Engineer: The target is a putative LOV domain-containing protein from Streptophyta, possibly just one domain of it.

Its sequence is: MVSLTRIQQSFVLVNPHIPDMPITYASDGFCRLSGYEKAEVEGRNCRFLQGPDTDPAELQKMRLAIEERRPCTVCLLNYRKDGQAFWNSLHIAPVWDSKGQVAYFVGVQLDVTLRGPAACGAAERVKQLGAVGAVRVAVRGLEGDGLRRHPSGSMSHHPSQPPSTGASPAWSPRSV

The starting design, a 66-residue minibinder, is: MILELLRIRYGGYAQPDPDSDYVYVDMEADVNPEYVRKFVSKWGGIPKEDIEMYVKDNRLYVRERR

What is the site like?

Analyst: It centres on a target loop running from Gln50 through Gly51, Pro52, Asp53 and Thr54 to Asp55. Helical residues flank it, including Arg47, Pro56 and Leu59, and other loops supply Asp20 and Arg44. All structures and binding outcomes here are computed predictions, not experimental measurements.

Engineer: Each round edits the working design, the best one so far. What does Glu28→Pro do to the starting binder?

Analyst: Glu28 lies in a binder loop and has no lasting contact with the target. The edit is predicted to be harmful. Proline makes no lasting contact either, so the contacts don't explain the result. Its ring may restrict the loop's backbone unfavorably.

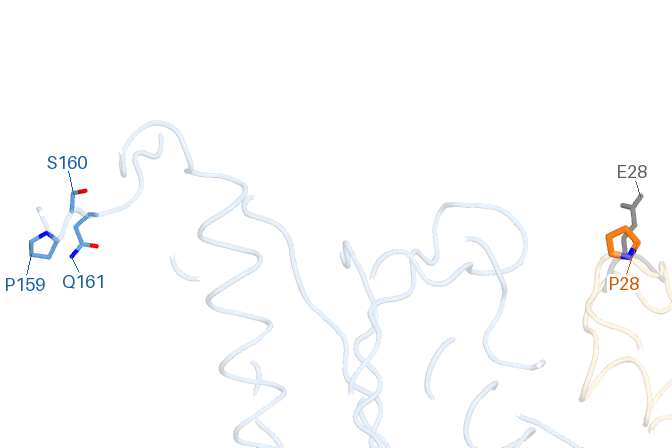
Glu28→Pro, with the old side chain in gray, the new one in orange, and target residues Pro159, Ser160 and Gln161 in blue. Dashes in these pictures mark polar contacts in a single prediction; only those that persist from model to model count as bonds in the text.

Engineer: What about Arg9→Ala, in the binder's first helix?

Analyst: Arg9 hydrogen-bonds through its backbone to target Arg47, while its side chain rests against Gln50 and Gly51 and bonds to their backbone. With alanine, the modelled interface deteriorates. Ala9 only grazes target Arg47, Gln50 and Leu59, and the binder shifts. A methyl group is probably too small to replace the lost packing, and it cannot hydrogen-bond.

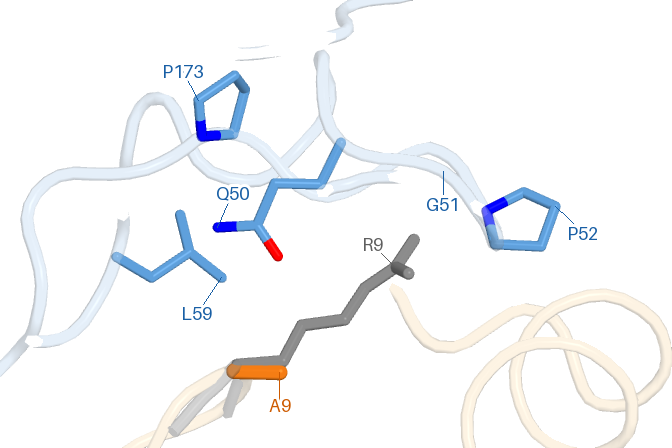
Arg9→Ala, with target Gln50, Gly51, Pro52 and Leu59.

Engineer: And Tyr13→Val?

Analyst: Tyr13, in a binder loop, lies against target Asp20. Valine is inferior by the score. It keeps no steady hold on the target, and the binder repositions: its Asp30 gains contact with target Phe48, while its Trp43 loses a hydrogen bond to the backbone of target Thr54. Tyrosine's reach may help set the binder's orientation.

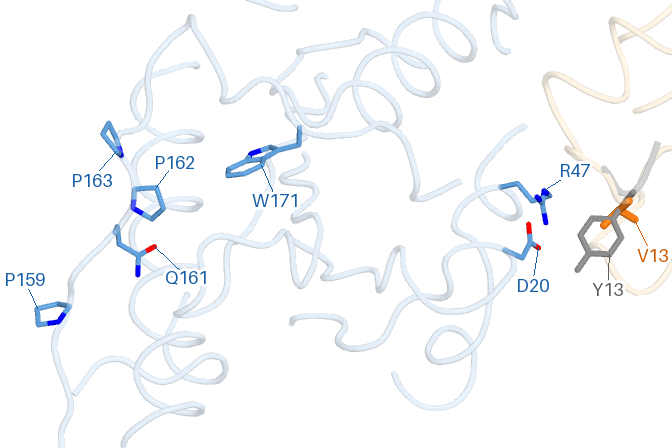
Tyr13→Val, with target residues including Asp20, Arg47 and Trp171.

Engineer: How does Tyr35→Ala fare?

Analyst: From the binder's second helix, Tyr35 covers target Gly51 and Pro52. This edit is predicted to be very harmful. Alanine just brushes Pro52. Glycine and proline offer a surface well suited to an aromatic ring, and losing that cover is the likely cost.

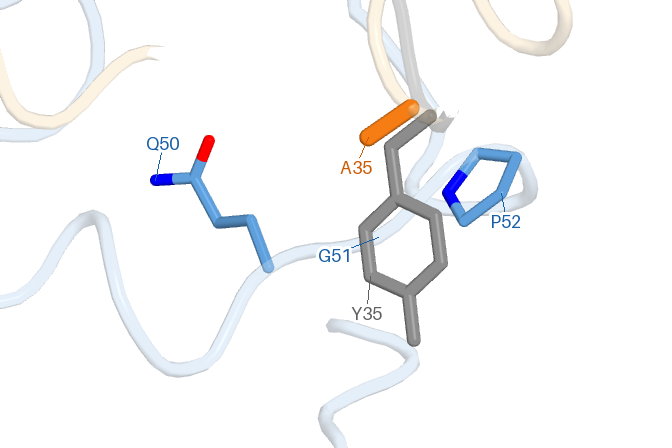
Tyr35→Ala beside target Gln50, Gly51 and Pro52.

Engineer: What happens with Lys42→Arg, further along that helix?

Analyst: Lys42 leans on target Asp53 and forms a salt bridge with it. The swap is predicted to be harmless but brings no real gain, so lysine stays. Arginine retains the salt bridge without the packing, which suggests that the positive charge matters more than the exact shape.

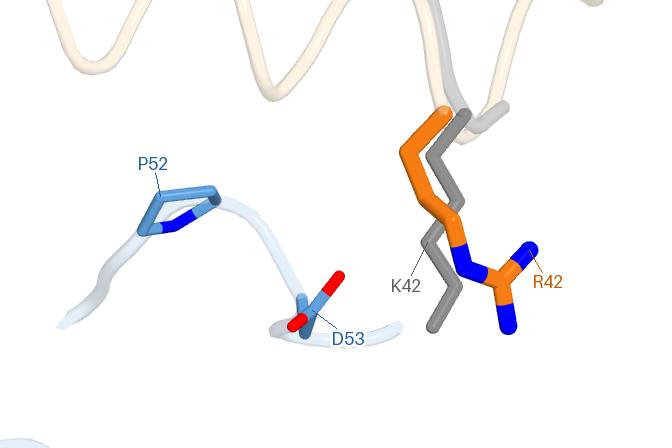
Lys42→Arg beside target Pro52 and Asp53.

Engineer: And Ala29→Phe?

Analyst: Ala29 is a binder loop residue that scarcely reaches target Arg47. The variant is about level by the score and is not kept. Phe29 settles against target Asp20, the binder moves, and its Asp30 meets target Phe48. Added contact need not be a gain, perhaps because a nonpolar ring is an indifferent partner for aspartate.

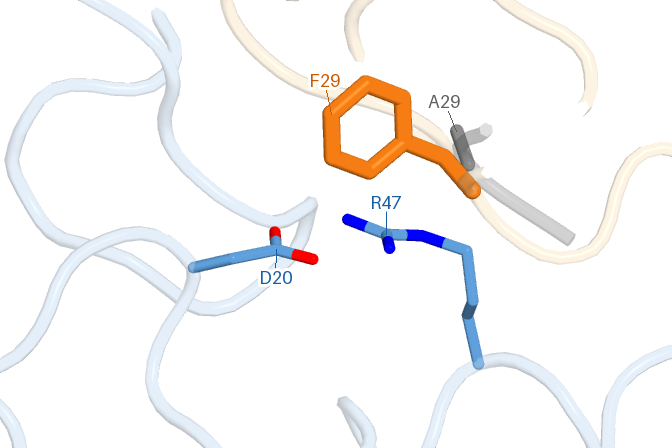
Ala29→Phe, with target Asp20 and Arg47.

Engineer: What does Lys42→Ala do?

Analyst: It replaces the lysine that packs and pairs with target Asp53. The modelled interface deteriorates sharply. The binder can no longer be placed reliably, so there are no new contacts to describe. Since arginine is tolerated here, the missing salt bridge is the likely cause.

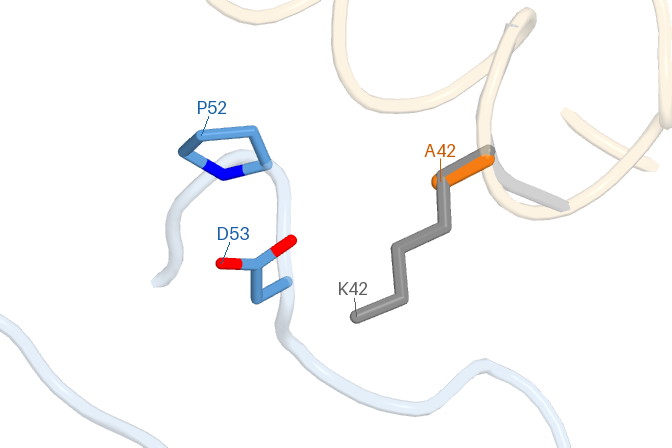
Lys42→Ala laid onto the working design's pose, with target Pro52 and Asp53.

Engineer: How about Trp43→Val?

Analyst: Trp43, also in the second helix, lies along target Asp53, Thr54, Asp55 and Pro56, and hydrogen-bonds to the backbone of Pro52 and Thr54. Valine is far inferior by the score, and no dependable binding arrangement emerges. A small branched side chain presumably replaces neither the broad indole ring nor its NH donor.

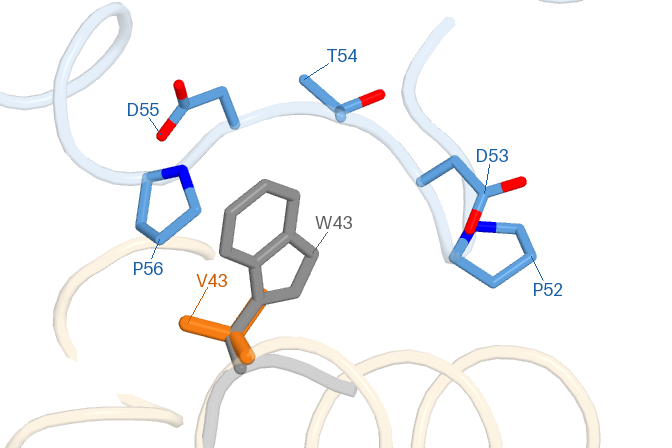
Trp43→Val superimposed on the working design's pose, with target Pro52 through Pro56.

Engineer: And Trp43→Leu?

Analyst: The starting point is the same tryptophan, spread along the target loop and bonded to its backbone. Leucine is predicted to be very harmful too, leaving the binder's position uncertain. A larger aliphatic group apparently isn't enough, though these edits can't separate the ring's shape from its hydrogen bonding.

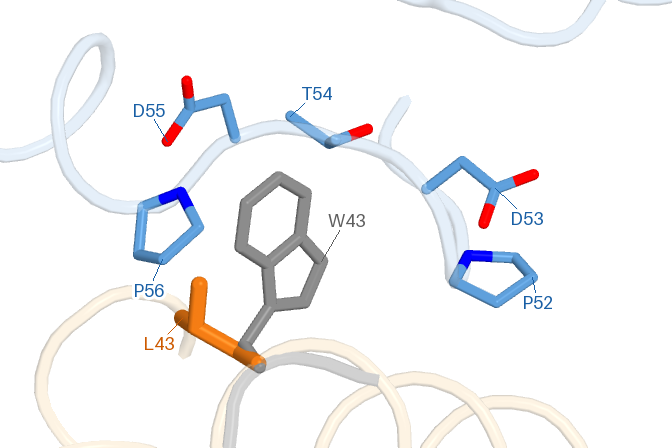
Trp43→Leu laid onto the working design's pose, with target Pro52 through Pro56.

Engineer: What comes of Arg9→Trp?

Analyst: The working design is still the starting one, with Arg9 bonded to target Arg47, Gln50 and Gly51. The modelled interface improves greatly, and Trp9 is carried forward. Its backbone keeps the bond to Arg47, while its side chain now bonds to the backbone of Arg47 in place of Gln50 and Gly51. It also packs against all of these residues. The likely advantage is a broad, rigid ring that covers this patch while positioning a hydrogen-bond donor.

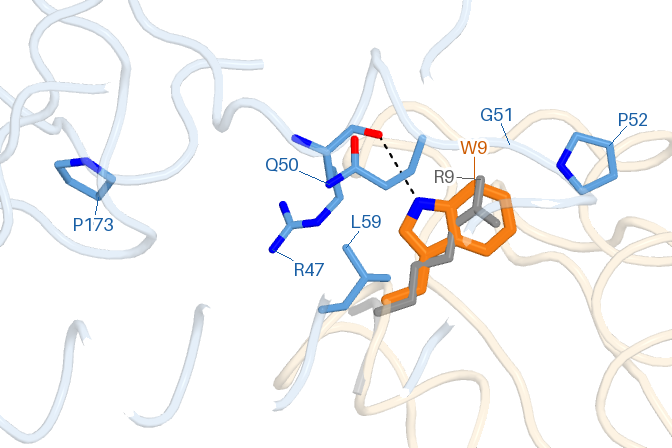
Arg9→Trp, with target Arg47, Gln50, Gly51 and Pro52.

Engineer: From that working design, what does Trp9→Val do?

Analyst: Trp9 covers target Arg47, Gln50 and Gly51 and hydrogen-bonds with Arg47. By the score, valine is inferior. Only the bond from the binder's backbone to Arg47 survives, and the binder shifts. That bond needs no particular side chain, so the loss probably reflects what the indole contributes.

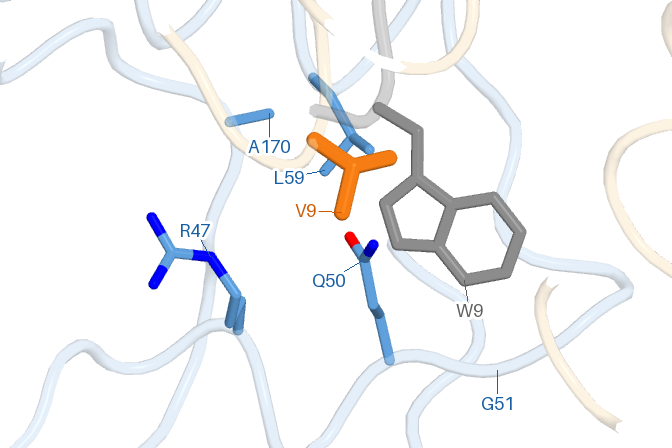
Trp9→Val, with target Arg47, Gln50, Gly51 and Leu59.

Engineer: And Lys42→Arg, now with Trp9 in place?

Analyst: Lys42 still sits against target Asp53 in a salt bridge. The modelled interface is about as good either way, and lysine is retained. Arginine again preserves the charge pair without the packing, supporting the idea that either positive residue serves.

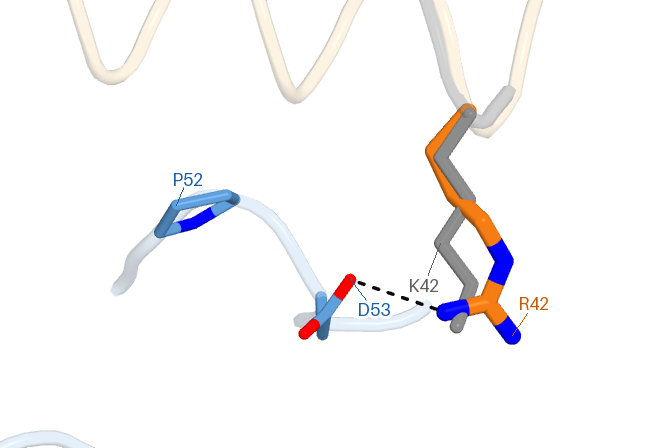
Lys42→Arg, with target Pro52 and Asp53.

Engineer: What about Trp9→Gln?

Analyst: This replaces the ring lying over target Arg47, Gln50 and Gly51. It is predicted to be very harmful. The binder moves, and Gln9 keeps just its backbone bond to Arg47. Glutamine can donate hydrogen bonds, so a donor alone seems insufficient. The contacts don't explain why it fares worse than valine.

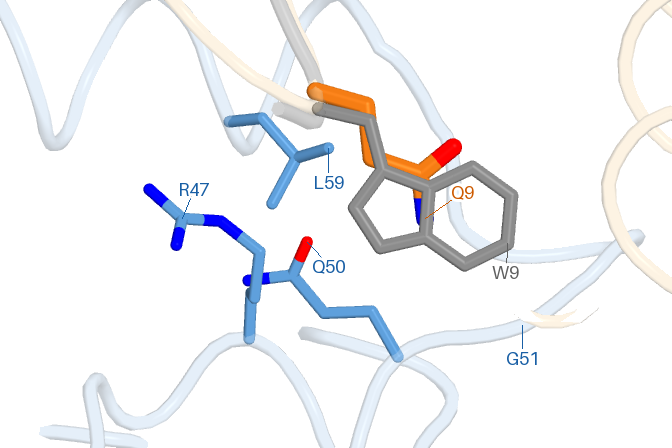
Trp9→Gln beside target Arg47, Gln50, Gly51 and Leu59.

Engineer: How does the round with Lys48→Leu go?

Analyst: The binder's Lys48 is in a loop, with no persistent target contact. The edit is predicted to be helpful, so Leu48 joins Trp9 in the working design. Leucine has no persistent contact either, leaving the gain unexplained at the interface. An effect on the binder's own loop or its charge is possible, but speculative.

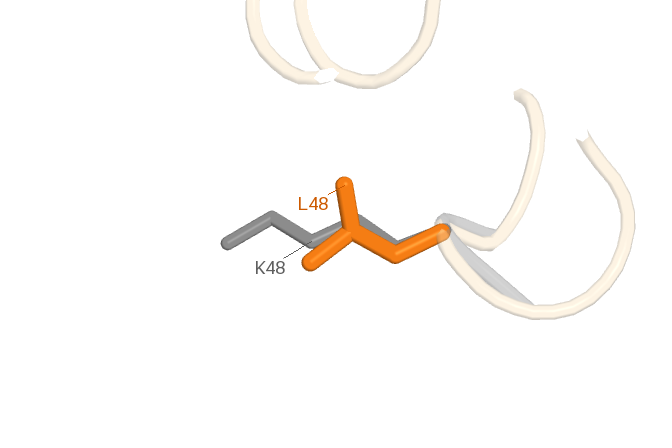
Lys48→Leu, with no target residue near enough to be drawn.

Engineer: And Arg7→Ile?

Analyst: Arg7 is in the first helix but doesn't steadily engage the target. Isoleucine is predicted to be harmless, with no clear benefit, and is not adopted. It lightly touches target Arg63, the binder shifts, and its Trp9 loses the bond to the backbone of target Arg47. That hints that Trp9's packing may matter more than this particular bond.

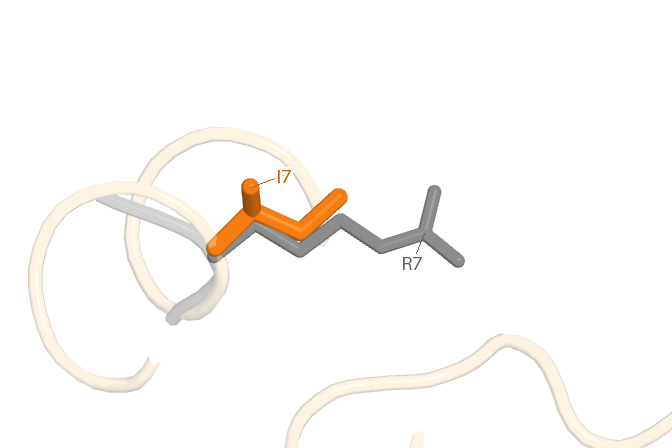
Arg7→Ile, with no target residue close enough to appear.

Engineer: What does Trp43→Leu do alongside Trp9 and Leu48?

Analyst: Trp43 still spans target Asp53 to Pro56 and bonds to the backbone of Pro52 and Thr54. The modelled interface again deteriorates severely, with no trustworthy placement of the binder. The gains elsewhere apparently cannot make up for this tryptophan.

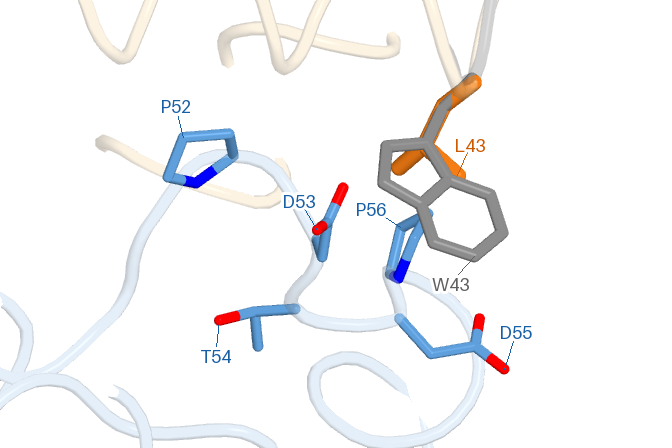
Trp43→Leu overlaid on the working design's pose, with target Pro52 through Pro56.

Engineer: And Phe39→Leu?

Analyst: Phe39, in the second helix, rests against target Pro52 and Pro56. Leucine is far inferior by the score, and the prediction settles on no reliable arrangement. Aromatic faces pack well against proline rings, and the smaller, branched leucine probably can't reproduce that fit.

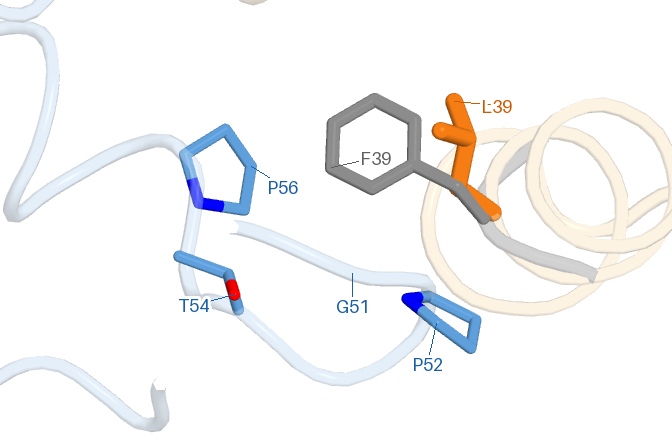
Phe39→Leu laid onto the working design's pose, with target Gly51, Pro52, Thr54 and Pro56.

Engineer: Which design is best overall?

Analyst: The one carrying Arg9→Trp + Lys48→Leu. It is far superior to the start by the score, and its interface is predicted with confidence.

Its sequence is: MILELLRIWYGGYAQPDPDSDYVYVDMEADVNPEYVRKFVSKWGGIPLEDIEMYVKDNRLYVRERR

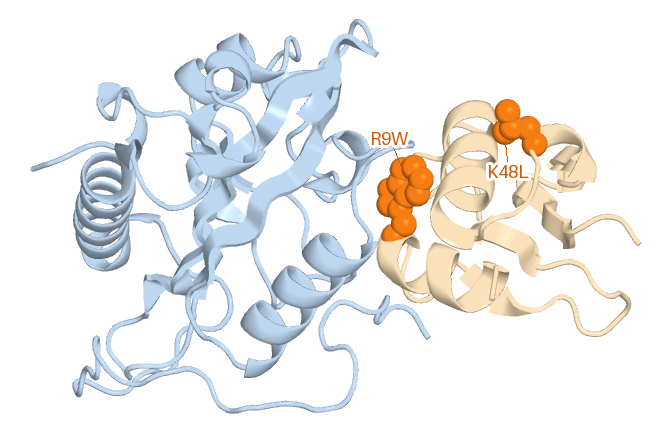
The whole final complex, with the target in pale blue, the binder in pale orange, and the side chains from Arg9→Trp + Lys48→Leu as orange spheres.

Engineer: So what does this target want from a binder?

Analyst: The predictions favor aromatic side chains around the target's stretch from Arg47 to Pro56. At binder position 9, tryptophan is the best residue tried, covering target Arg47, Gln50 and Gly51. From the second helix, they favor Tyr35 over target Gly51 and Pro52, Phe39 against Pro52 and Pro56, and Trp43 lying along the loop and bonding to its backbone. Position 42 calls for a positive charge, lysine or arginine, opposite target Asp53.

In the binder's loops, the predictions prefer Tyr13 against target Asp20 and, for unclear reasons, leucine at 48. Binder Leu5, Ile8, Tyr10, Asp30 and Lys38 also make contact, but no round tests them. The edits to avoid are proline at 28, alanine at 42, and smaller side chains in place of the interface aromatics, even when the replacement is hydrophobic.